The target is the molybdopterin synthase sulfur carrier subunit from Chloroflexota: MDDNPQPAERKITMPILRVPTLLKYYLNGQTEVSVRGQTVAETLSDLTQQYPAIQTHLFDSSGKIRRHINLFLNAENIRDLNGLETPVSENDVIKVLPSVTGG

The starting nanobody, numbered sequentially along its chain: QVQLVESGGGLVQPGGSLRLSCAASGSISSFRTVGWYRQAPGEQRESVASMYNGESFSYADSVKGRFTISRDNAKNTVALQMNSLKPEDTAVYYCHAWRSDRWSLIPYWGQGTQVTVSS

Co-folded model of the target and the binder:
Amino acid sequence: MDDNPQPAERKITMPILRVPTLLKYYLNGQTEVSVRGQTVAETLSDLTQQYPAIQTHLFDSSGKIRRHINLFLNAENIRDLNGLETPVSENDVIKVLPSVTGG
Amino acid sequence: QVQLVESGGGLVQPGGSLRLSCAASGSISSFRTVGWYRQAPGEQRESVASMYNGESFSYADSVKGRFTISRDNAKNTVALQMNSLKPEDTAVYYCHAWRSDRWSLIPYWGQGTQVTVSS
Repeated sequence: MDDNPQPAERKITMPILRVPTLLKYYLNGQTEVSVRGQTVAETLSDLTQQYPAIQTHLFDSSGKIRRHINLFLNAENIRDLNGLETPVSENDVIKVLPSVTGG
Repeated sequence: QVQLVESGGGLVQPGGSLRLSCAASGSISSFRTVGWYRQAPGEQRESVASMYNGESFSYADSVKGRFTISRDNAKNTVALQMNSLKPEDTAVYYCHAWRSDRWSLIPYWGQGTQVTVSS
């Protein structure tokens, strides 16, 4: 029996996620929200669960990040890290930015 | 193709317990985020419990202290132990998981299992 009768809630990392002003409409007028997760992927899954309308603006129907969207972890594009699987810490900021040439 | 199948739902009296199980056709350990959602008639689907990378847990305020999510990699299942059940816990409960790679985030849902708490 491999039960894991853990207590209710444990500390979970809650970094800040920022979106460009064009997307604040889908976040109830906010440009920053707290999200839960230990990787970029997990924080985006939490974001879309909190604000479902933003999902189609970040991902296409196959689940792939839209080509005009860049994601940064602090000052680094996740393209230069481990993509959506990049680890996230409690002090990190995840930024959704419009694509720029050379990305 | 990954399929998620829930089991363990049913009718139970207030104060009772149920244990839901979610089996995956692929390896459940390959999902970074797994969890349980519920939807009562006429309401939006809400998160009940989530497990991130097997190490971090999040629970809805309404179920904290009563529900426990767990994973059994050997049985390839995720479970939701529901204690001290209340009529307001009545809903269809869905197993939910996210699979990701560097550039994709893909949701998977089970078909749901009914939980009814009624005296």

Every structure and binding outcome here is a computed prediction, not a measurement.

## L105→S

True or false: L105→S would boost the binder's affinity for the target? False; predicted affinity goes down. In the starting design, our first reference, CDR3's L105 nestles against the target's A41, L44, S45 and F59 and forms a backbone hydrogen bond with G63. The serine candidate has no reliable pose, probably because a small polar side chain cannot cover this largely hydrophobic patch.

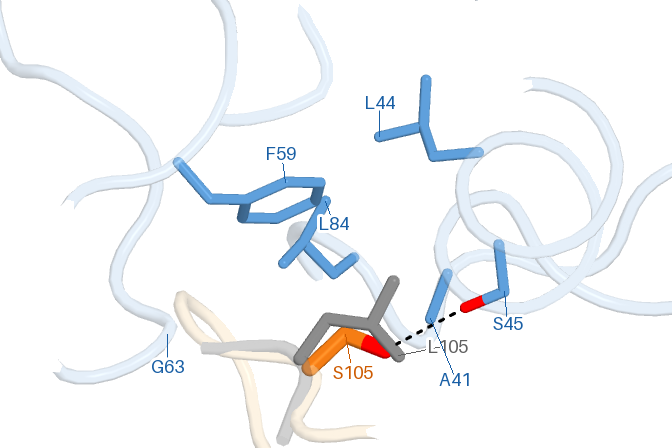
L105→S (old side chain gray, new orange) beside target residues A41, L44, S45 and F59 (blue). These views use one predicted model apiece and draw its polar contacts as dashes; a bond that most other predictions lack is treated as absent in the text.

## S100→W/W103→S

Should S100→W/W103→S be considered a gain-of-binding variant? No, it is predicted to lose a great deal of binding. In CDR3, S100 only grazes the target's A41 and E85, while W103 lies against I78, R79 and G83 and bonds backbone to backbone with I65. No convincing pose remains. Losing that broad ring is the likely cause, though new bulk at 100 could contribute.

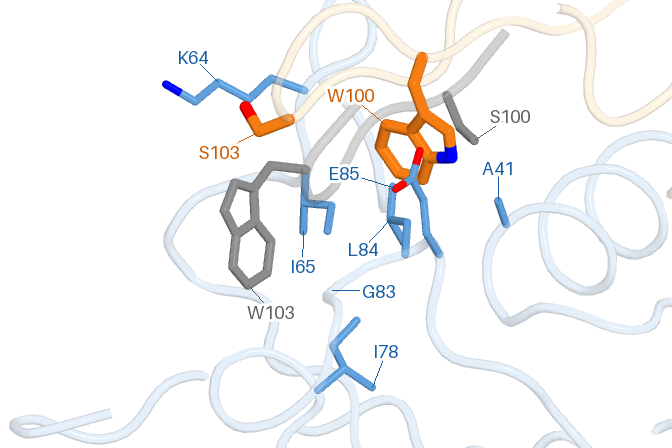
S100→W/W103→S, laid onto the reference pose, near target residues A41, I65, I78 and E85.

## S58→G/L105→T

Does the S58→G/L105→T variant lose affinity? Yes, predicted affinity is lost, and the pose becomes uncertain. CDR2's S58 merely brushed the target's R36, so suspicion falls on 105, where threonine, like serine, is smaller and more polar than leucine.

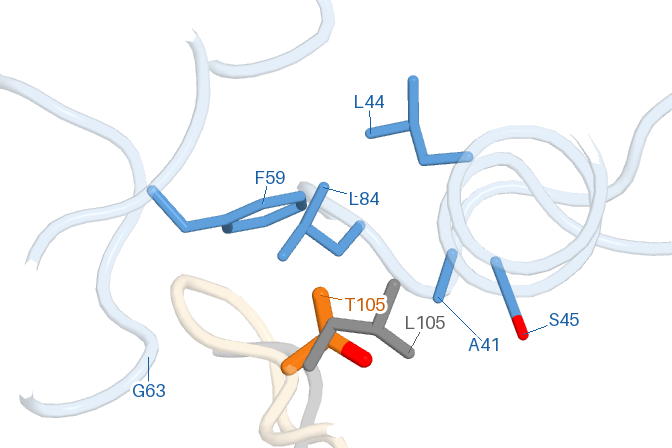
L105→T with target residues A41, L44, S45 and F59.

## G54→D

Does G54→D compromise binding relative to the reference? No, it is a predicted improvement, and becomes the new reference. CDR2's G54 made no lasting contact, but aspartate forms a salt bridge with R10, in a loop near the target's N-terminus. The binder's Y52 and S56 now also engage R10, and its R32 pairs with the target's E85. One well-placed negative charge seems to organize CDR2 around the arginine.

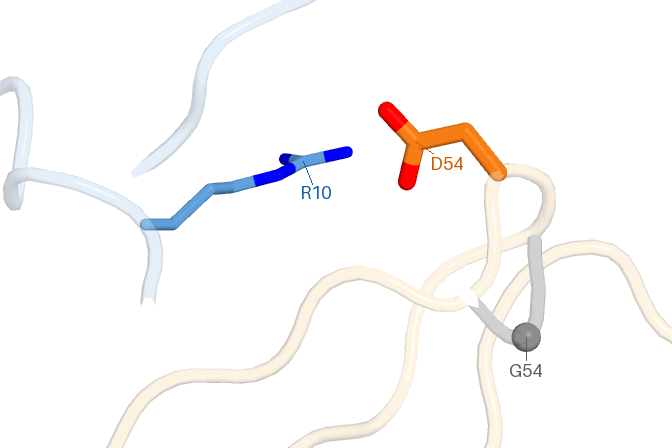
G54→D beside the target's R10, with the old binder laid onto the new pose.

## Y52→L/L105→I

What happens to affinity when Y52→L/L105→I is introduced? Predicted affinity falls. CDR2's Y52 rested against the target's R10 and E42; leucine meets R36 instead. The binder's S56 also lets go of R10, and F57 of P7 and A8. I105 keeps the target's F59 and G63 while trading L44 and S45 for A41. The loosened CDR2 suggests that the tyrosine is missed, though neither mutation is isolated.

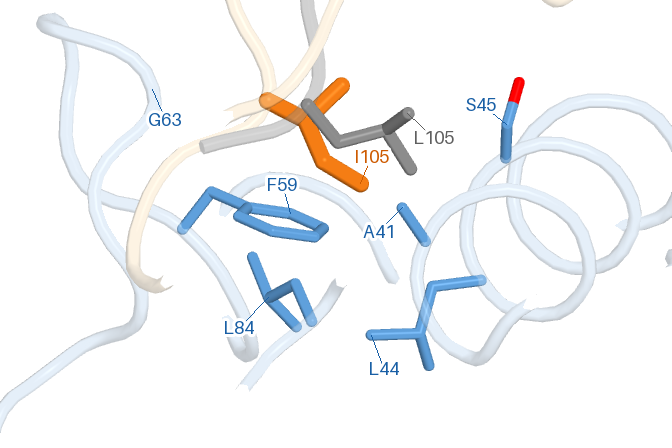
L105→I with target residues A41, L44, S45 and F59.

## D101→N

True or false: D101→N would strengthen binding? False; predicted affinity stays level, and the reference stands. Both side chains at this CDR3 position just skim the target's L84 and E85, so the charge apparently matters little.

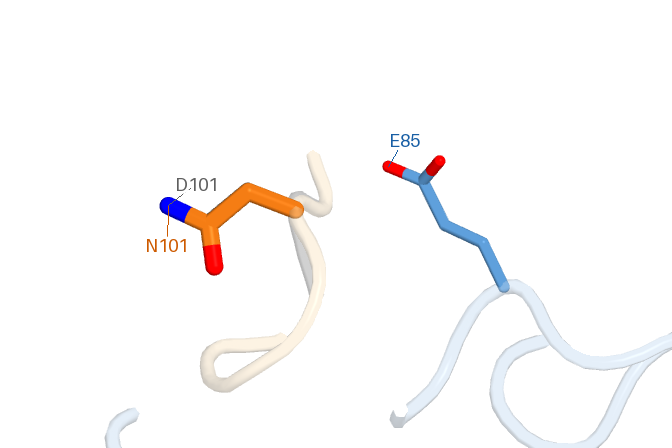
D101→N near the target's E85.

## S58→V/L105→I

Does S58→V/L105→I count as a gain-of-binding variant? Yes, it gains predicted binding, and both mutations carry forward. Where the binder's S58 made only glancing contacts, valine leans on the target's R10, whose long stem can suit a nonpolar neighbor. I105 shifts from the target's L44 and S45 to A41 and L84, retaining F59 and the G63 backbone bond. Isoleucine also appeared in a weaker candidate, so it cannot claim the credit alone.

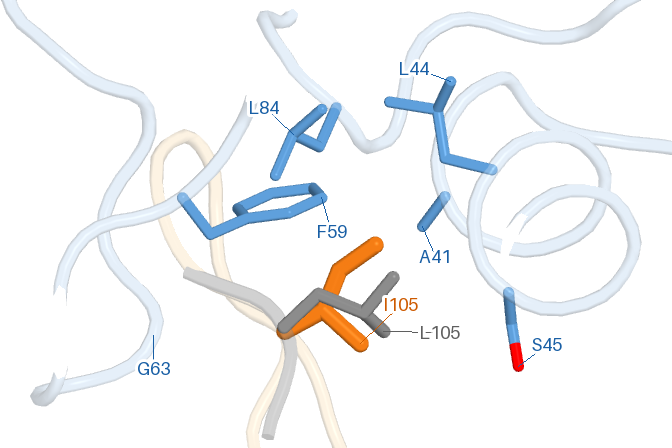
L105→I among target residues A41, L44, F59 and L84.

## S56→T/F57→T

Does S56→T/F57→T cost the binder affinity? Yes, predicted affinity is lost. In CDR2, T56 preserves serine's hydrogen bond to the target's R10. F57, however, lay along the target's P7, A8 and E9, with backbone bonds to A8 and R10, and T57 keeps only the bond to R10. That thinner contact may be responsible, or the extra methyl at 56 may fit poorly.

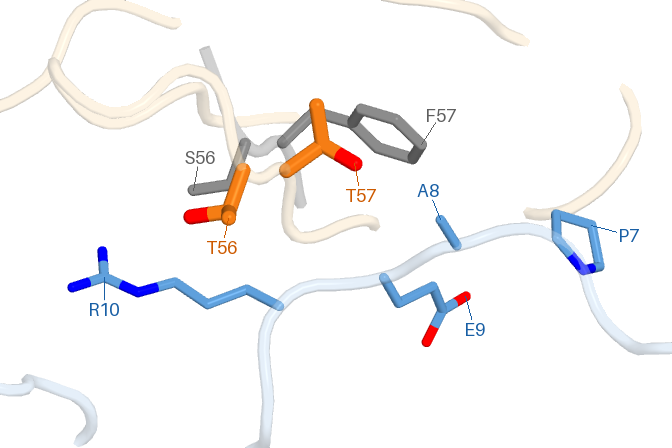
S56→T/F57→T along target residues P7, A8, E9 and R10.

## R102→Y/S104→I

Does R102→Y/S104→I compromise binding? Yes, severely, according to the prediction. CDR3's R102 hydrogen-bonds to the target's L81 backbone, touches N82 and pairs its own backbone with L84. S104 sits lightly beside the target's G63, K64 and L84. The candidate finds no dependable pose, perhaps because tyrosine cannot mimic arginine's flexible reach or because branched isoleucine crowds the loop.

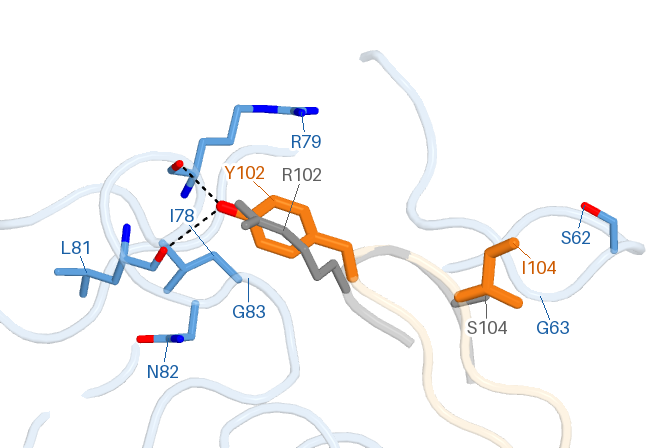
R102→Y/S104→I near target residues G63, L81, N82 and G83.

## D54→E/I105→L

How does affinity respond to D54→E/I105→L? It falls in the prediction. Glutamate keeps the charge at binder position 54 but loses the salt bridge to the target's R10, suggesting that length matters too. The binder's Y52 also leaves R10, and F57 loses contacts with P7 and A8. L105 returns to the target's L44 and S45 at the expense of A41 and L84, which may add to the cost.

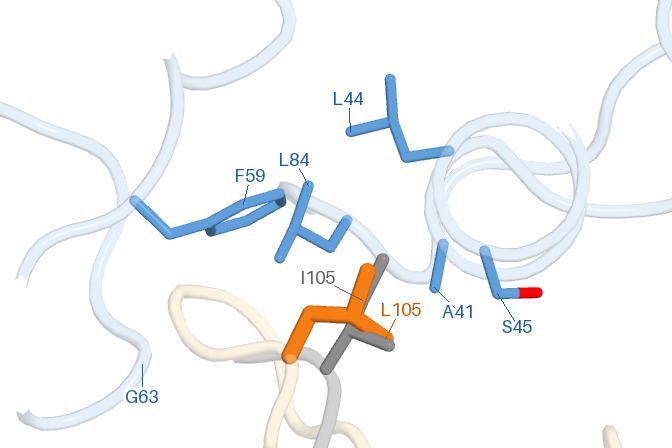
I105→L with target residues A41, L44, S45 and L84.

## Y52→H/S100→A

True or false: Y52→H/S100→A would raise affinity? False; predicted affinity drops sharply. The binder's H52 hydrogen-bonds to the target's R10 but lacks tyrosine's contact with E42. Alanine removes the hydroxyl that linked S100 to the target's E85, and the binder's W98 loses its hydrogen bond to S45. The new bond evidently does not offset these losses.

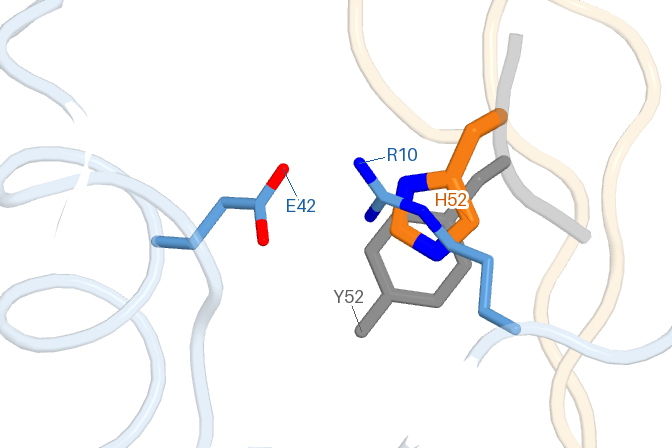
Y52→H beside the target's R10 and E42.

## S56→R/V58→S

Is S56→R/V58→S a gain-of-binding variant? No, the predicted loss is large. Both binder positions previously held the target's R10. Now R56 reaches to Q38 and forms a salt bridge with E42, while S58 hydrogen-bonds to R36. The binder's Y52 slips off R10, and F57 loses contacts with P7 and A8. New polar partners seem a poor exchange for the grip around R10.

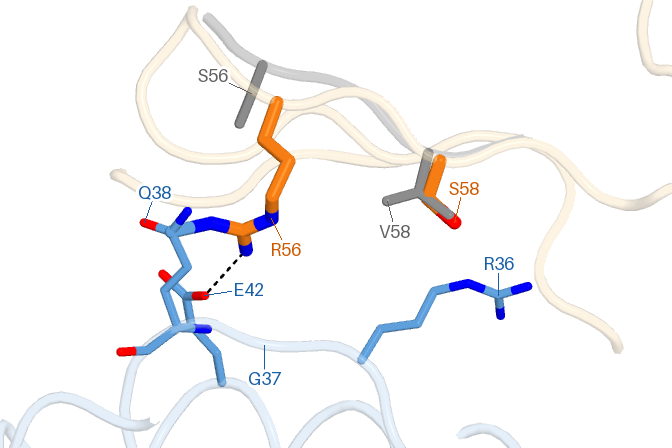
S56→R/V58→S near target residues R36, Q38 and E42, with the old binder laid onto the new pose.

## D101→I/S104→R

Does the D101→I/S104→R variant lose affinity? Yes, it is predicted to. In CDR3, I101 gives up aspartate's faint contacts, while R104 presses more closely than serine against the target's G63 and K64. Despite added contacts elsewhere, the binder's R102 loses N82 and its backbone bond with L84. That disruption, or placing a positive charge beside a lysine, could explain the decline.

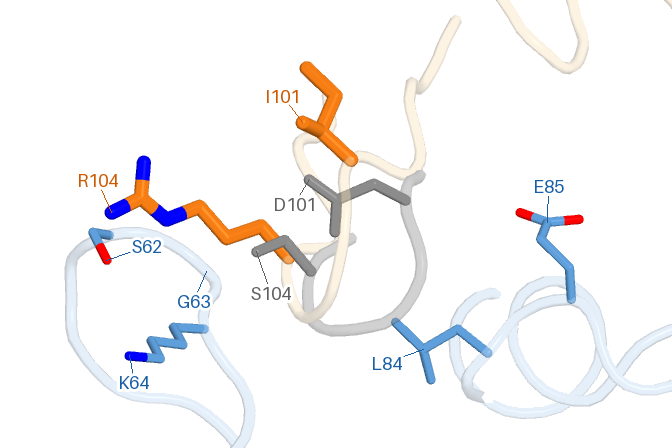
D101→I/S104→R near target residues G63, K64, L84 and E85.

## T33→A/E55→D

Does T33→A/E55→D compromise binding relative to the reference? No, it is a predicted improvement, and both mutations are kept. CDR1 position 33 has no stable target contact before or after, and CDR2's D55 drops glutamate's fleeting touch on the target's P7 and A8. The binder's R32 gains a hydrogen bond to the target's T39, but the contacts do little to explain this result.

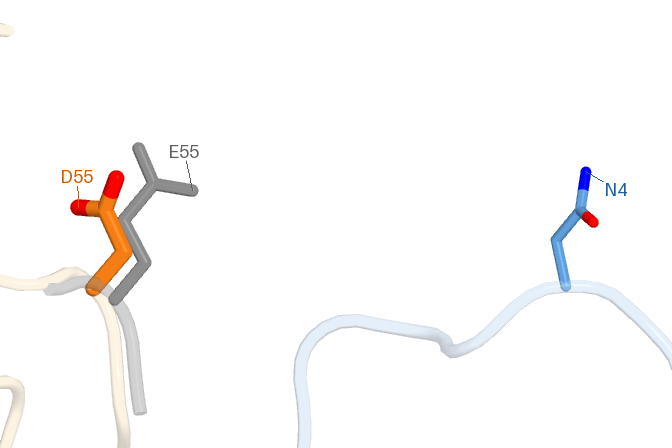
E55→D with the target's N4.

## V58→Y/S100→H

What happens to affinity with V58→Y/S100→H? Predicted affinity falls. The binder's Y58 trades valine's contact with the target's R10 for I12 and a hydrogen bond to R36. H100 sits more firmly than serine against the target's A41 and E85. Meanwhile, the binder's R32 loses T39 and approaches the like-charged R10. The larger side chains find partners, but apparently at a greater cost around R10.

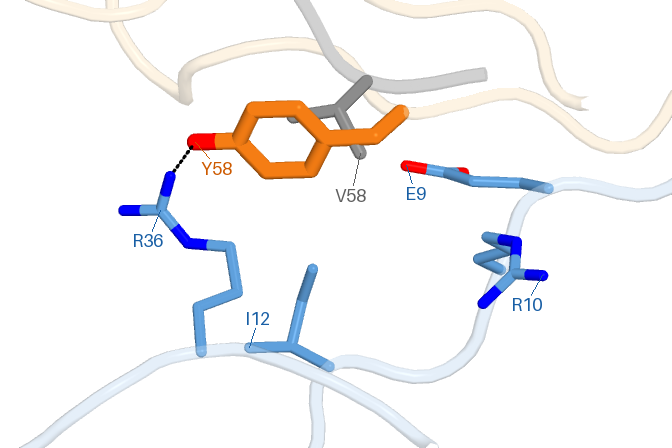
V58→Y with target residues R10, I12 and R36.

## F57→R/H96→G

True or false: F57→R/H96→G would improve affinity? False; predicted affinity goes far down. The binder's R57 keeps the target's P7 and the R10 backbone bond but loses A8 and E9. G96 removes a slight CDR3 contact with the target's Q49, and R32 again loses T39. These changes seem modest for such a drop; glycine may also loosen the base of CDR3.

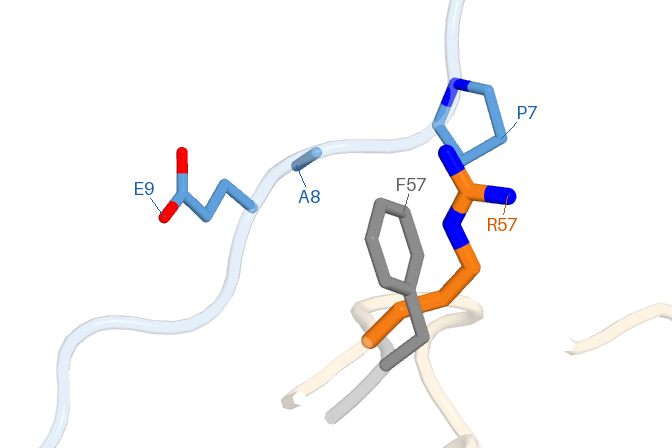
F57→R along target residues P7, A8 and E9.

## F57→T/P107→H

Should F57→T/P107→H be considered a gain-of-binding variant? Yes, it gains predicted binding and becomes the reference. The binder's T57 gives up the ring's contacts but forms backbone bonds with the target's A8 and R10. In CDR3, H107 reaches the target's S45, which proline did not, although W98 loses its hydrogen bond there. T57 also featured in a weaker candidate, so its value may depend on context, or histidine may supply the gain.

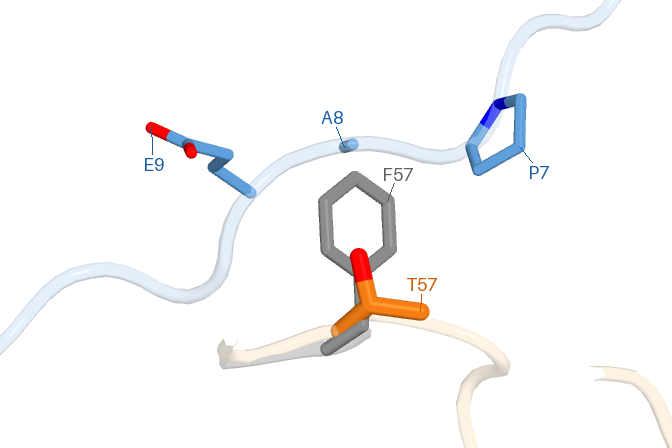
F57→T along target residues P7, A8 and E9.

## S56→W/W103→E

Does S56→W/W103→E cost affinity? Yes, predicted affinity is lost. The binder's E103 keeps the backbone bond to I65 and forms a salt bridge with the target's K64, but abandons tryptophan's contacts with I78, R79 and G83. W56 turns to the target's I12 and R36, and binder residues Y52, T57 and V58 lose their hold on R10. With both loops disturbed, either mutation could be responsible.

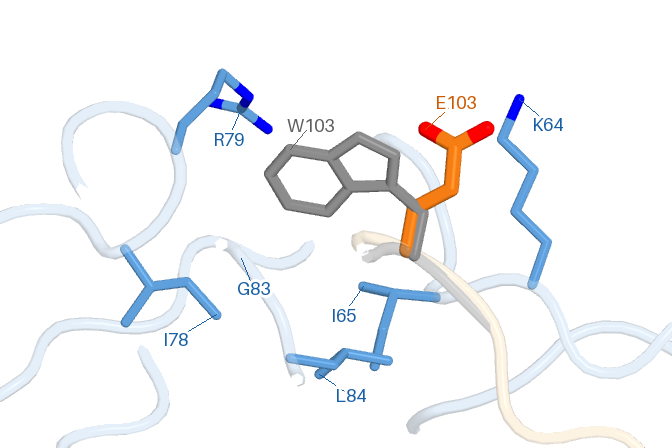
W103→E among target residues K64, I65, I78 and R79.

## R32→V/S104→A

Does R32→V/S104→A compromise binding? No, it matches the reference in the prediction, and is not carried forward. CDR1's R32 formed a salt bridge with the target's E42 but sat near the positive R10. Valine sheds both charge effects, which may cancel, and still touches E42. The binder's A104 settles against the target's K64, while S100, W103 and H107 each lose some contact.

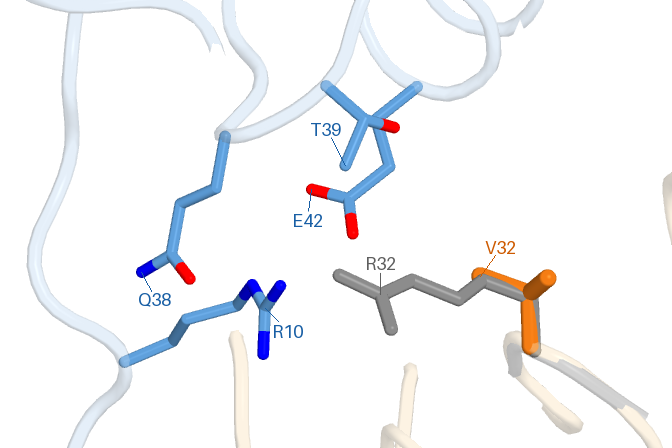
R32→V with target residues R10, T39 and E42.

## What this target wants

The best design carries T33→A/G54→D/E55→D/F57→T/S58→V/L105→I/P107→H. Its modelled interface is confident, and its predicted binding is far better than the starting nanobody's.

Its sequence is: QVQLVESGGGLVQPGGSLRLSCAASGSISSFRAVGWYRQAPGEQRESVASMYNDDSTVYADSVKGRFTISRDNAKNTVALQMNSLKPEDTAVYYCHAWRSDRWSIIHYWGQGTQVTVSS

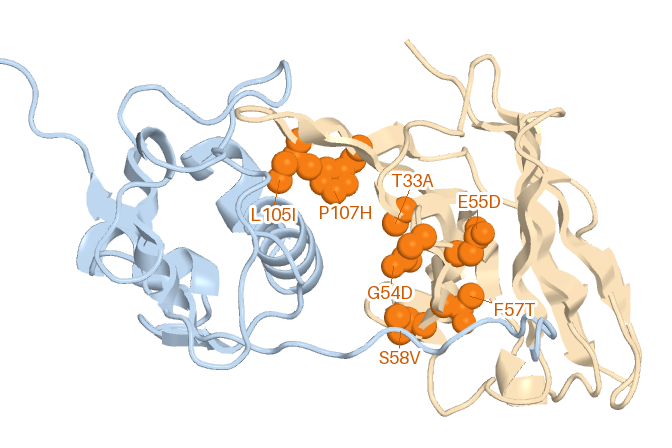
The final complex, with the target pale blue, the binder pale orange and the changed side chains as orange spheres.

The predictions favor a CDR2 gathered around the target's R10: a short acidic side chain at 54, tyrosine at 52 reaching both R10 and E42, a small hydrogen-bonding serine at 56 and a compact valine at 58. Position 57 pairs with the target's backbone and can do without an aromatic ring.

In CDR3, they favor tryptophan at 103 against the target's I65, I78, R79 and G83, and isoleucine or leucine at 105 against A41 and F59. Arginine at 102 and small residues at 100 and 104 appear worth keeping, while W98 and H107 meet the target helix around S45. Position 101 tolerates asparagine. In the framework, Y37 touches the target's Q49 and the binder's K64 pairs with E9, though neither was varied.

The predictions argue against small polar residues at 105, giving up the ring at 103, and longer or bulkier side chains at 54, 56 and 58. Most of this evidence comes from paired mutations, but one pattern recurs: candidates that loosen the hold on the target's R10 fare worse, even when they make new contacts elsewhere.